Side-chain swaps in a minibinder against a Bacteroidota DUF5004 domain-containing protein

Target sequence: MKYNYKAKRIYLALVAVVMLAATSCKTEKIVPGSEAPKNIAGNWRVIKATRNGTDLTSIIDFSQFRINFTDKGYSLVNKLPFLVSKDGAFTLDDPQYPYKITFTATGDKPVSTPFTYPIVNGKRQLSITFSPGCANNTYVYVLEKAN

Starting binder: SQEEKDLAELIKILEKIVKAIEEEEGVGENKKVKTPSAVILLAILDVVDDMKSGYSEKFKKVKKLIWDALRKYGPNATKKEMLEALREMIKAAQ

The predicted pose of the binder on its target:
């Protein structure tokens, strides 16, 4: 029996509708700073989200959304909009000085976005900027490790 | 006109989403849609904001309906609630 076939069709149709409307999300600058090798493994929660500058965090409950990274894989829990809608693999462009993260959802083409990973108040944060459609619609998620 | 083309495209997209939700197996009218409603609503909003005619009165009304649904339901709209919101958007785009 096909597991979640119609649910996958609904996700794919919605993602496809967004993707068909957009062709322009490309090319970012590439000047990284010097730092120790980066390990982003762990479970991450959204602490701030914006869309086109509008605060989503005050409107939509992100409290159950998680991104979990392992050595070379990722998974999404309680999905909300993101660069990818399915679990899969990830890579960093440089293990010591990463500027980009690339997600390869299972069965899909890779997609890349620049990110930053500052330390704020002694805690590592990730800031991931993405545009699932045209470049004019930009989401920014700021994440911290859960717990 | 460009507005008429954009509205026709929007209506077509909304009708596809309605049909997909109506065909969700195992989801009763009072159960949450399988794709969280915030995902659907933000995808529609992204499509509308990408359209050249986005400043027209009909598009402003559709965007208001999208934000109203996001504020009211977040990710938790039921099948019935989501279909009602989508049908209001179609009506506003006509």
């Amino acid at each position: 029996m096909k597991y979640n076939y119609k649910a996958k069709r609904i996700y794919l149709a919605l993602v496809a509708v967004v993707m068909l409307a957009a062709t322009s999300c490309k090319t970012e600058k590439i000047v990284p700073g010097s730092e120790a090798p980066k390990n982003i493994a762990g479970n991450w929660r959204v602490i701030k989200a914006t869309r086109n500058g509008t605060d989503l965090t005050s409107i939509i409950d992100f409290s159950q959304f998680r991104i979990n990274f392992t050595d070379k894989g990722y998974s999404l829990v309680n999905k909300l909009p993101f660069l990818v809608s399915k679990d899969g693999a990830f890579t960093l462009d440089d293990p010591q000085y990463p500027y980009k993260i690339t997600f390869t959802a299972t069965g899909d083409k890779p997609v890349s976005t620049p990110f930053t990973y500052p330390i704020v108040n002694g805690k590592r944060q990730l800031s991931i900027t993405f545009s699932p459609g045209c470049a004019n619609n930009t989401y920014v998620y700021v994440l911290e490790k859960a717990n | 006109s460009q507005e008429e083309k954009d509205l026709a495209e929007l209506i077509k997209i909304l009708e596809k989403i309605v049909k997909a939700i109506e065909e969700e197996e195992g989801v009763g009218e009072n159960k949450k849609v399988k794709t969280p409603s915030a995902v659907i609503l933000l995808a529609i909003l992204d499509v509308v904001d990408d359209m050249k005619s986005g400043y027209s009165e009909k598009f402003k009304k559709v965007k208001k309906l999208i934000w109203d649904a996001l504020r009211k339901y977040g990710p938790n709209a039921t099948k019935k609630e989501m279909l009602e919101a989508l049908r209001e958007m179609i009506k506003a785009a006509q």

The site combines a hydrophobic patch (target L56, I59, I60, L80 and P81) with polar groups (target R51, N137 and Y139). The binder's second helix lies across both, and W67 on its third helix rests against target L56 and I59. All structures and outcomes here are computed predictions, so real binding may differ.

Each mutant carries one swap in the parent, the best binder so far.

Q: Binder L70, in helix 3, grazes target I59 and I60. Classify predicted binding after L70->F as increased, decreased or unchanged.

A: Greatly decreased. The mutant has no reliable pose to inspect, but the ring may be too bulky for this spot.

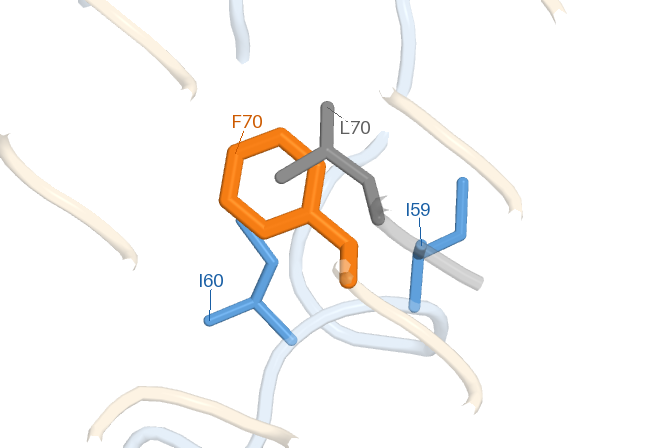
L70->F near target I59 and I60, with the old side chain gray, the new one orange and target residues blue. In every panel, a dashed line is a polar contact in that particular model; some don't hold up in repeat predictions, and the text doesn't count them.

Q: Binder L45, in helix 2, lies against target R51. Tell me if L45->P is expected to compromise binding.

A: Yes, severely. No dependable pose emerges. Proline lacks a backbone NH and probably disrupts the main contact helix.

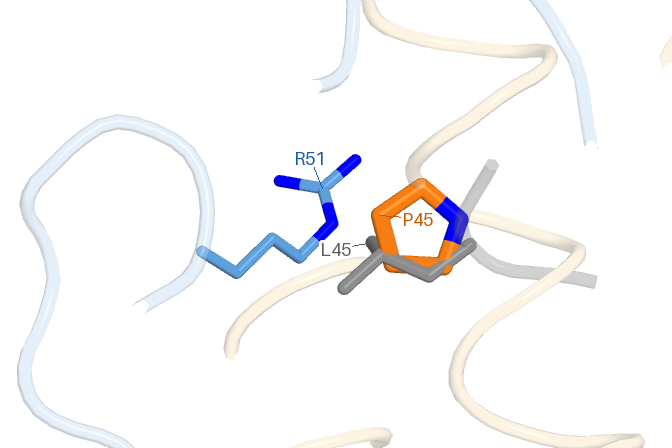
L45->P beside target R51.

Q: Binder D50, in helix 2, hydrogen-bonds to target N137. Would D50->L hurt how the binder sticks?

A: Yes, it's predicted to hurt. Leucine meets target C134 and N136, and the pose shifts, bringing binder R71 onto target I59 and taking binder A38 off target I60. Packing seems a poor substitute for a polar bond here.

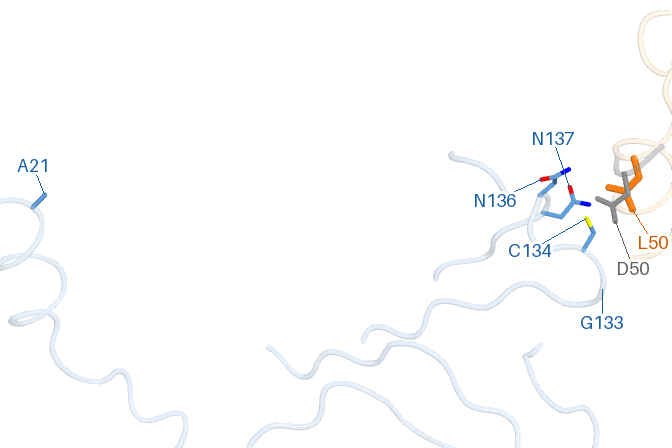
D50->L with target C134, N136 and N137.

Q: Does D50->H, replacing that same partner of target N137, compromise recognition?

A: Yes, modelled recognition is compromised. Histidine rests on target C134 without a hydrogen bond, suggesting that the bond or the negative charge matters.

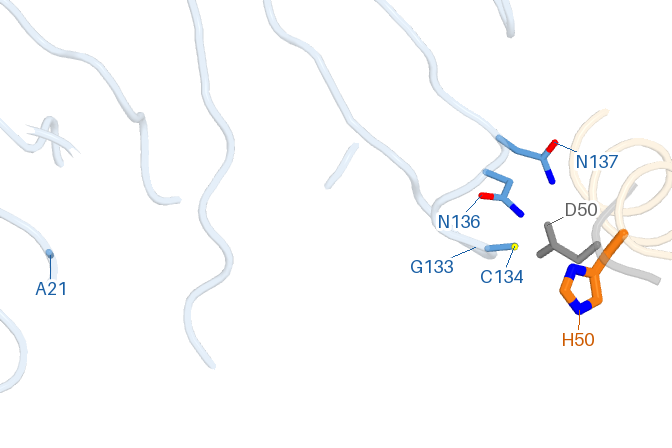
D50->H with target C134, N136 and N137.

Q: Binder T35, in a loop, has no lasting target contact. Is predicted binding increased, decreased or unchanged by T35->Y?

A: Essentially unchanged, so the parent stays. Tyrosine only brushes target Y11, and binder R71 gains contact with target I59. Apparently neither adds much.

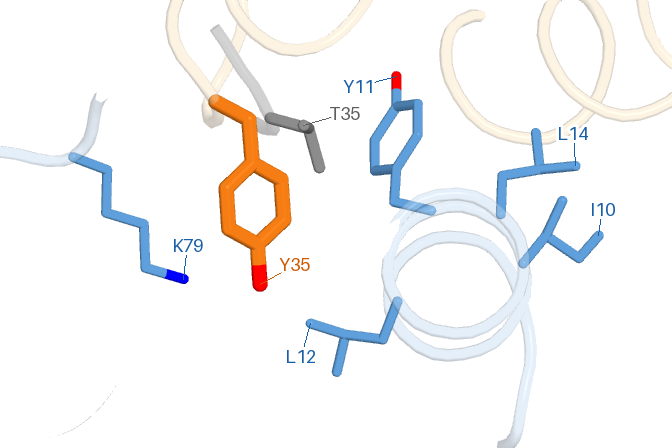
T35->Y near target I10, Y11 and L14.

Q: Binder D49, in helix 2, forms a salt bridge with target R51. Tell me if D49->T compromises binding.

A: Yes, predicted binding falls sharply. Threonine still hydrogen-bonds to target R51, so the missing charge is the likely cause.

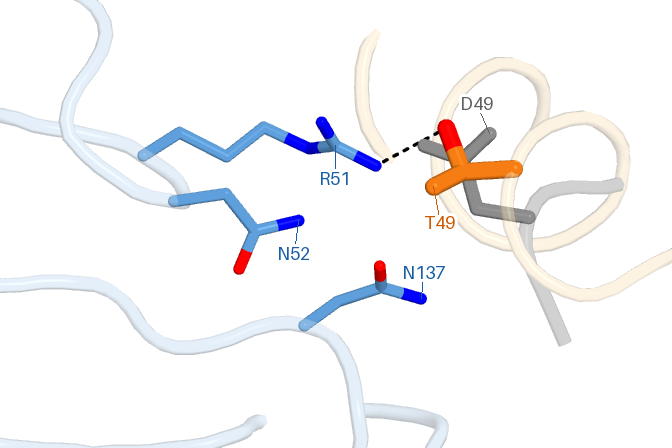
D49->T with target R51, N52 and N137.

Q: Binder P75, in a loop, lightly touches target I60, D61 and L80. Would P75->N hurt the binder's hold?

A: No, it's predicted to help, and this mutant becomes the parent. Asparagine hydrogen-bonds to the backbone of target D61, probably anchoring the loop in a way proline's ring cannot.

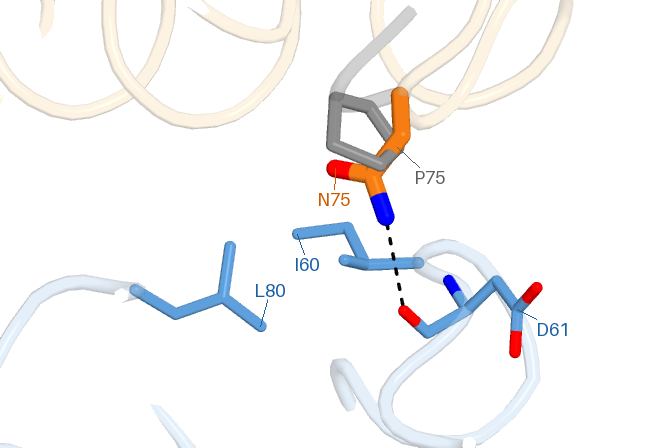
P75->N with target I60, D61 and L80.

Q: In this parent, binder L70 sits against target I60. Does L70->P compromise recognition?

A: Yes, recognition is expected to suffer. Proline still meets target I60, but binder W67 loses a contact with target T54, perhaps because helix 3 distorts.

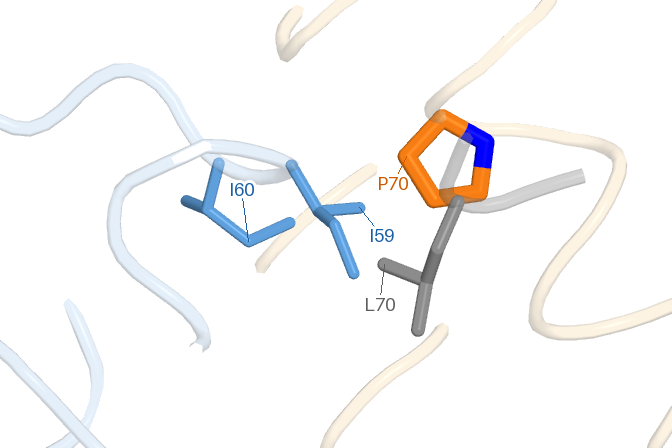
L70->P near target I59 and I60.

Q: Binder D50 now touches target C134 while hydrogen-bonding to target N137. Classify the predicted effect of D50->E on binding.

A: About unchanged, and the swap is not kept. In a shifted pose, glutamate touches target C134 and hydrogen-bonds to its backbone. An acid that finds a polar partner seems sufficient.

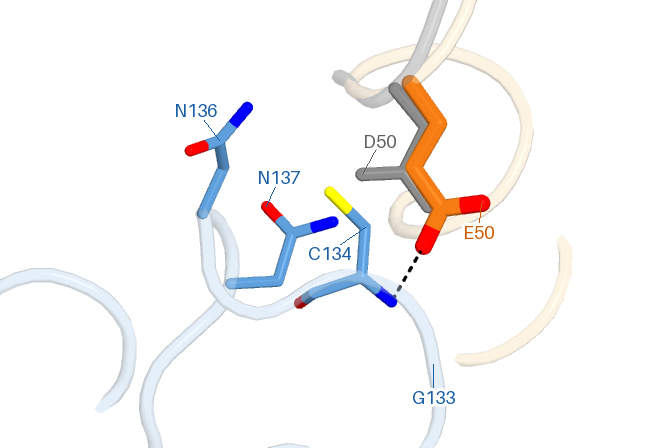
D50->E with target C134, N136 and N137.

Q: Tell me if L70->I, at the binder's helix 3 contact with target I60, compromises binding.

A: No, computed binding is intact, though the parent stays. Isoleucine keeps that contact. Given the phenylalanine and proline results, this position appears to want a medium aliphatic residue that fits a helix.

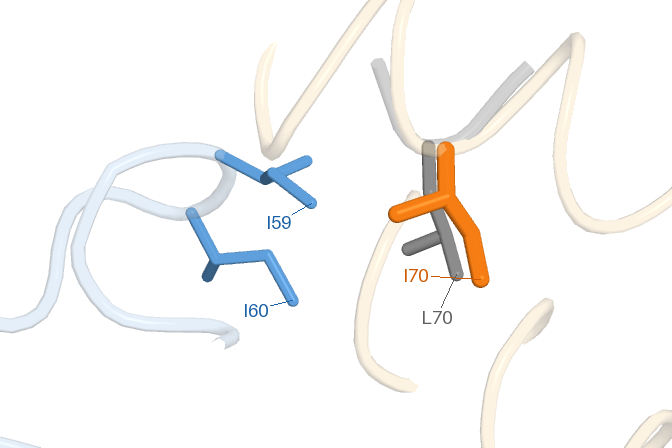
L70->I near target I59 and I60.

Q: Binder G74, in a loop, scarcely reaches target I59. Would G74->K hurt how the binder sticks?

A: No, it's expected to help, and this mutant, which retains N75, becomes the parent. Lysine lies against target I59 and hydrogen-bonds to the backbone of target S58. The pose shifts, and binder N75 settles against target D61. Lysine's long hydrocarbon stem and polar tip plausibly suit this edge of the hydrophobic patch.

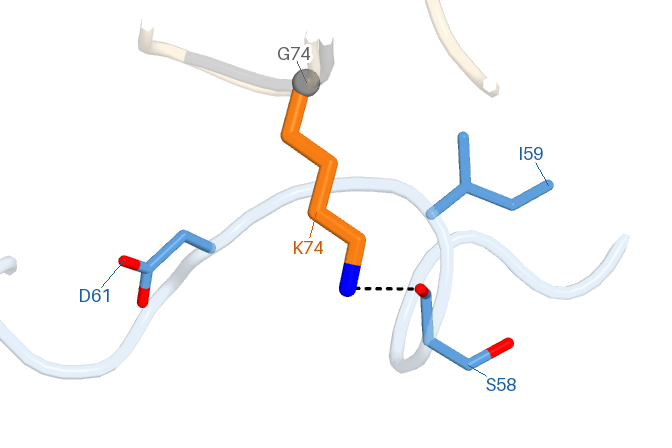
G74->K with target S58, I59 and D61, the old binder overlaid on the new pose.

Q: Binder L42, in helix 2, nestles against target I60 and P81. Does L42->I compromise recognition?

A: Yes, predicted recognition weakens. Isoleucine keeps those partners and adds target Y139 in a shifted pose, so the contacts don't explain the loss.

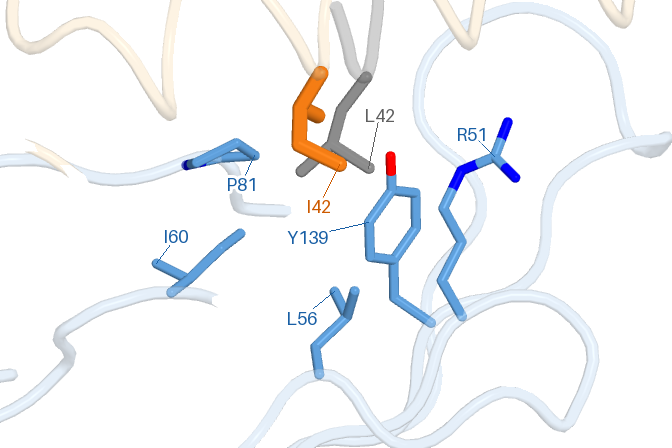
L42->I with target I60, P81 and Y139.

Q: Binder K74 bonds to the target S58 backbone and leans on target I59. Classify modelled binding after K74->Y as increased, decreased or unchanged.

A: Greatly decreased. Tyrosine gives up those interactions and rests on target D61. A rigid ring probably cannot follow lysine's path.

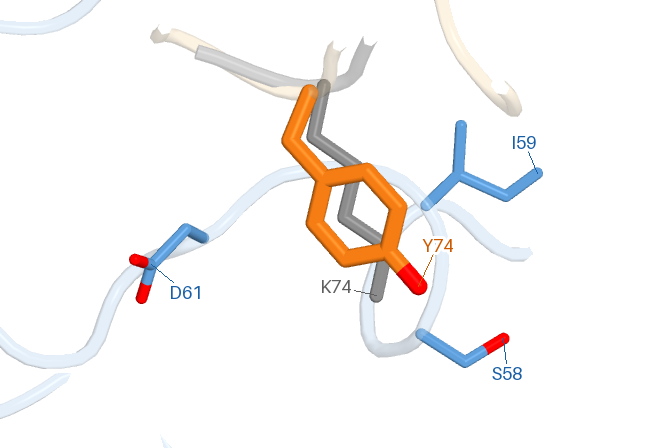
K74->Y with target S58, I59 and D61.

Q: Binder D46, in helix 2, forms a salt bridge with target R51, and both touches and hydrogen-bonds to target N137 and Y139. Tell me if D46->L compromises binding.

A: Yes, the predicted loss is large. Leucine only rests against target P81 and Y139. As the pose shifts, binder D49 picks up target P132 and N137, but binder K74 and N75 lose their bonds to the target backbone. The aspartate's polar network likely positions the whole binder.

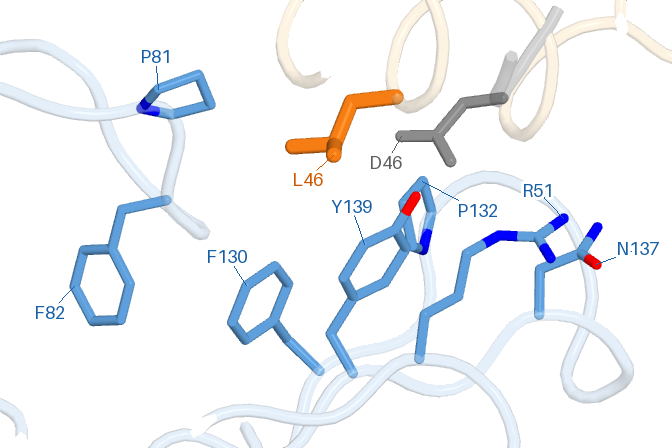
D46->L with target R51, P81, N137 and Y139.

Q: Binder E24, in a loop, makes no consistent target contact. Would E24->K hurt the binder's hold?

A: No, little effect is predicted, and the parent stays. The pose shifts, but lysine finds no steady partner either, which may be why reversing the charge is tolerated.

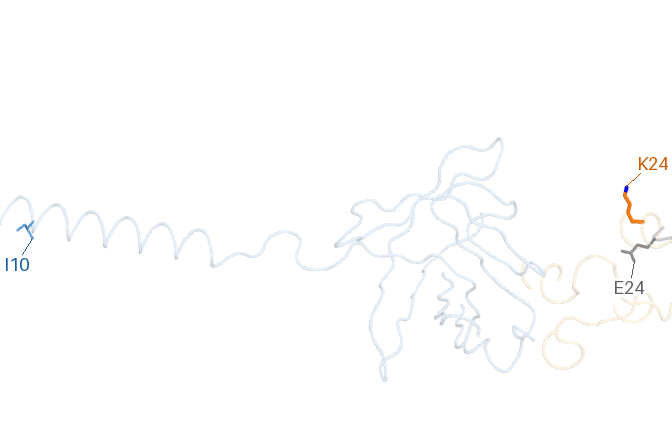
E24->K with target I10.

Q: Does L42->T, at the binder's contact with target I60 and P81, compromise recognition?

A: No, computed recognition is about the same, and the swap is not kept. The pose shifts, and threonine retains only target P81. Both threonine and isoleucine are beta-branched, and the contacts leave their different outcomes unexplained.

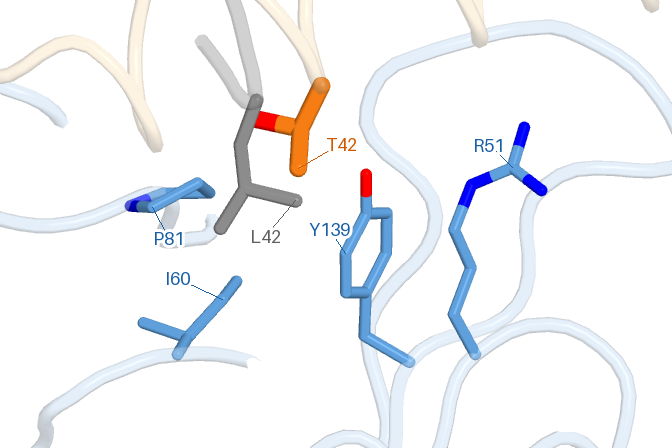
L42->T with target I60, P81 and Y139.

The best design combines P75->N and G74->K and is predicted to bind far better than the start.

Final binder: SQEEKDLAELIKILEKIVKAIEEEEGVGENKKVKTPSAVILLAILDVVDDMKSGYSEKFKKVKKLIWDALRKYKNNATKKEMLEALREMIKAAQ

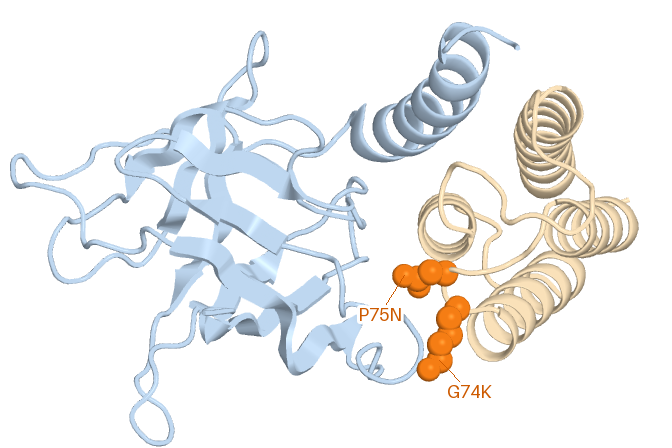
The final complex, with the target pale blue, the binder pale orange and the side chains from G74->K and P75->N as orange spheres.

Against this target, the predictions favor an acidic face on binder helix 2: D46 and D49 pairing with target R51, D46 also bonding to target N137 and Y139, and aspartate or glutamate at position 50. In the binder loop, they favor K74 and N75, whose side chains can hydrogen-bond to the target backbone at S58 and D61.

Binder A38, V39, L42 and W67 cover the hydrophobic patch, although only position 42 is tested among them, where leucine or threonine fares better than isoleucine. Binder position 70 takes leucine or isoleucine, while positions 24 and 35 tolerate the swaps tried. The predictions argue against removing the helix 2 acids, putting proline at 45 or 70, and placing an aromatic ring at 70 or 74.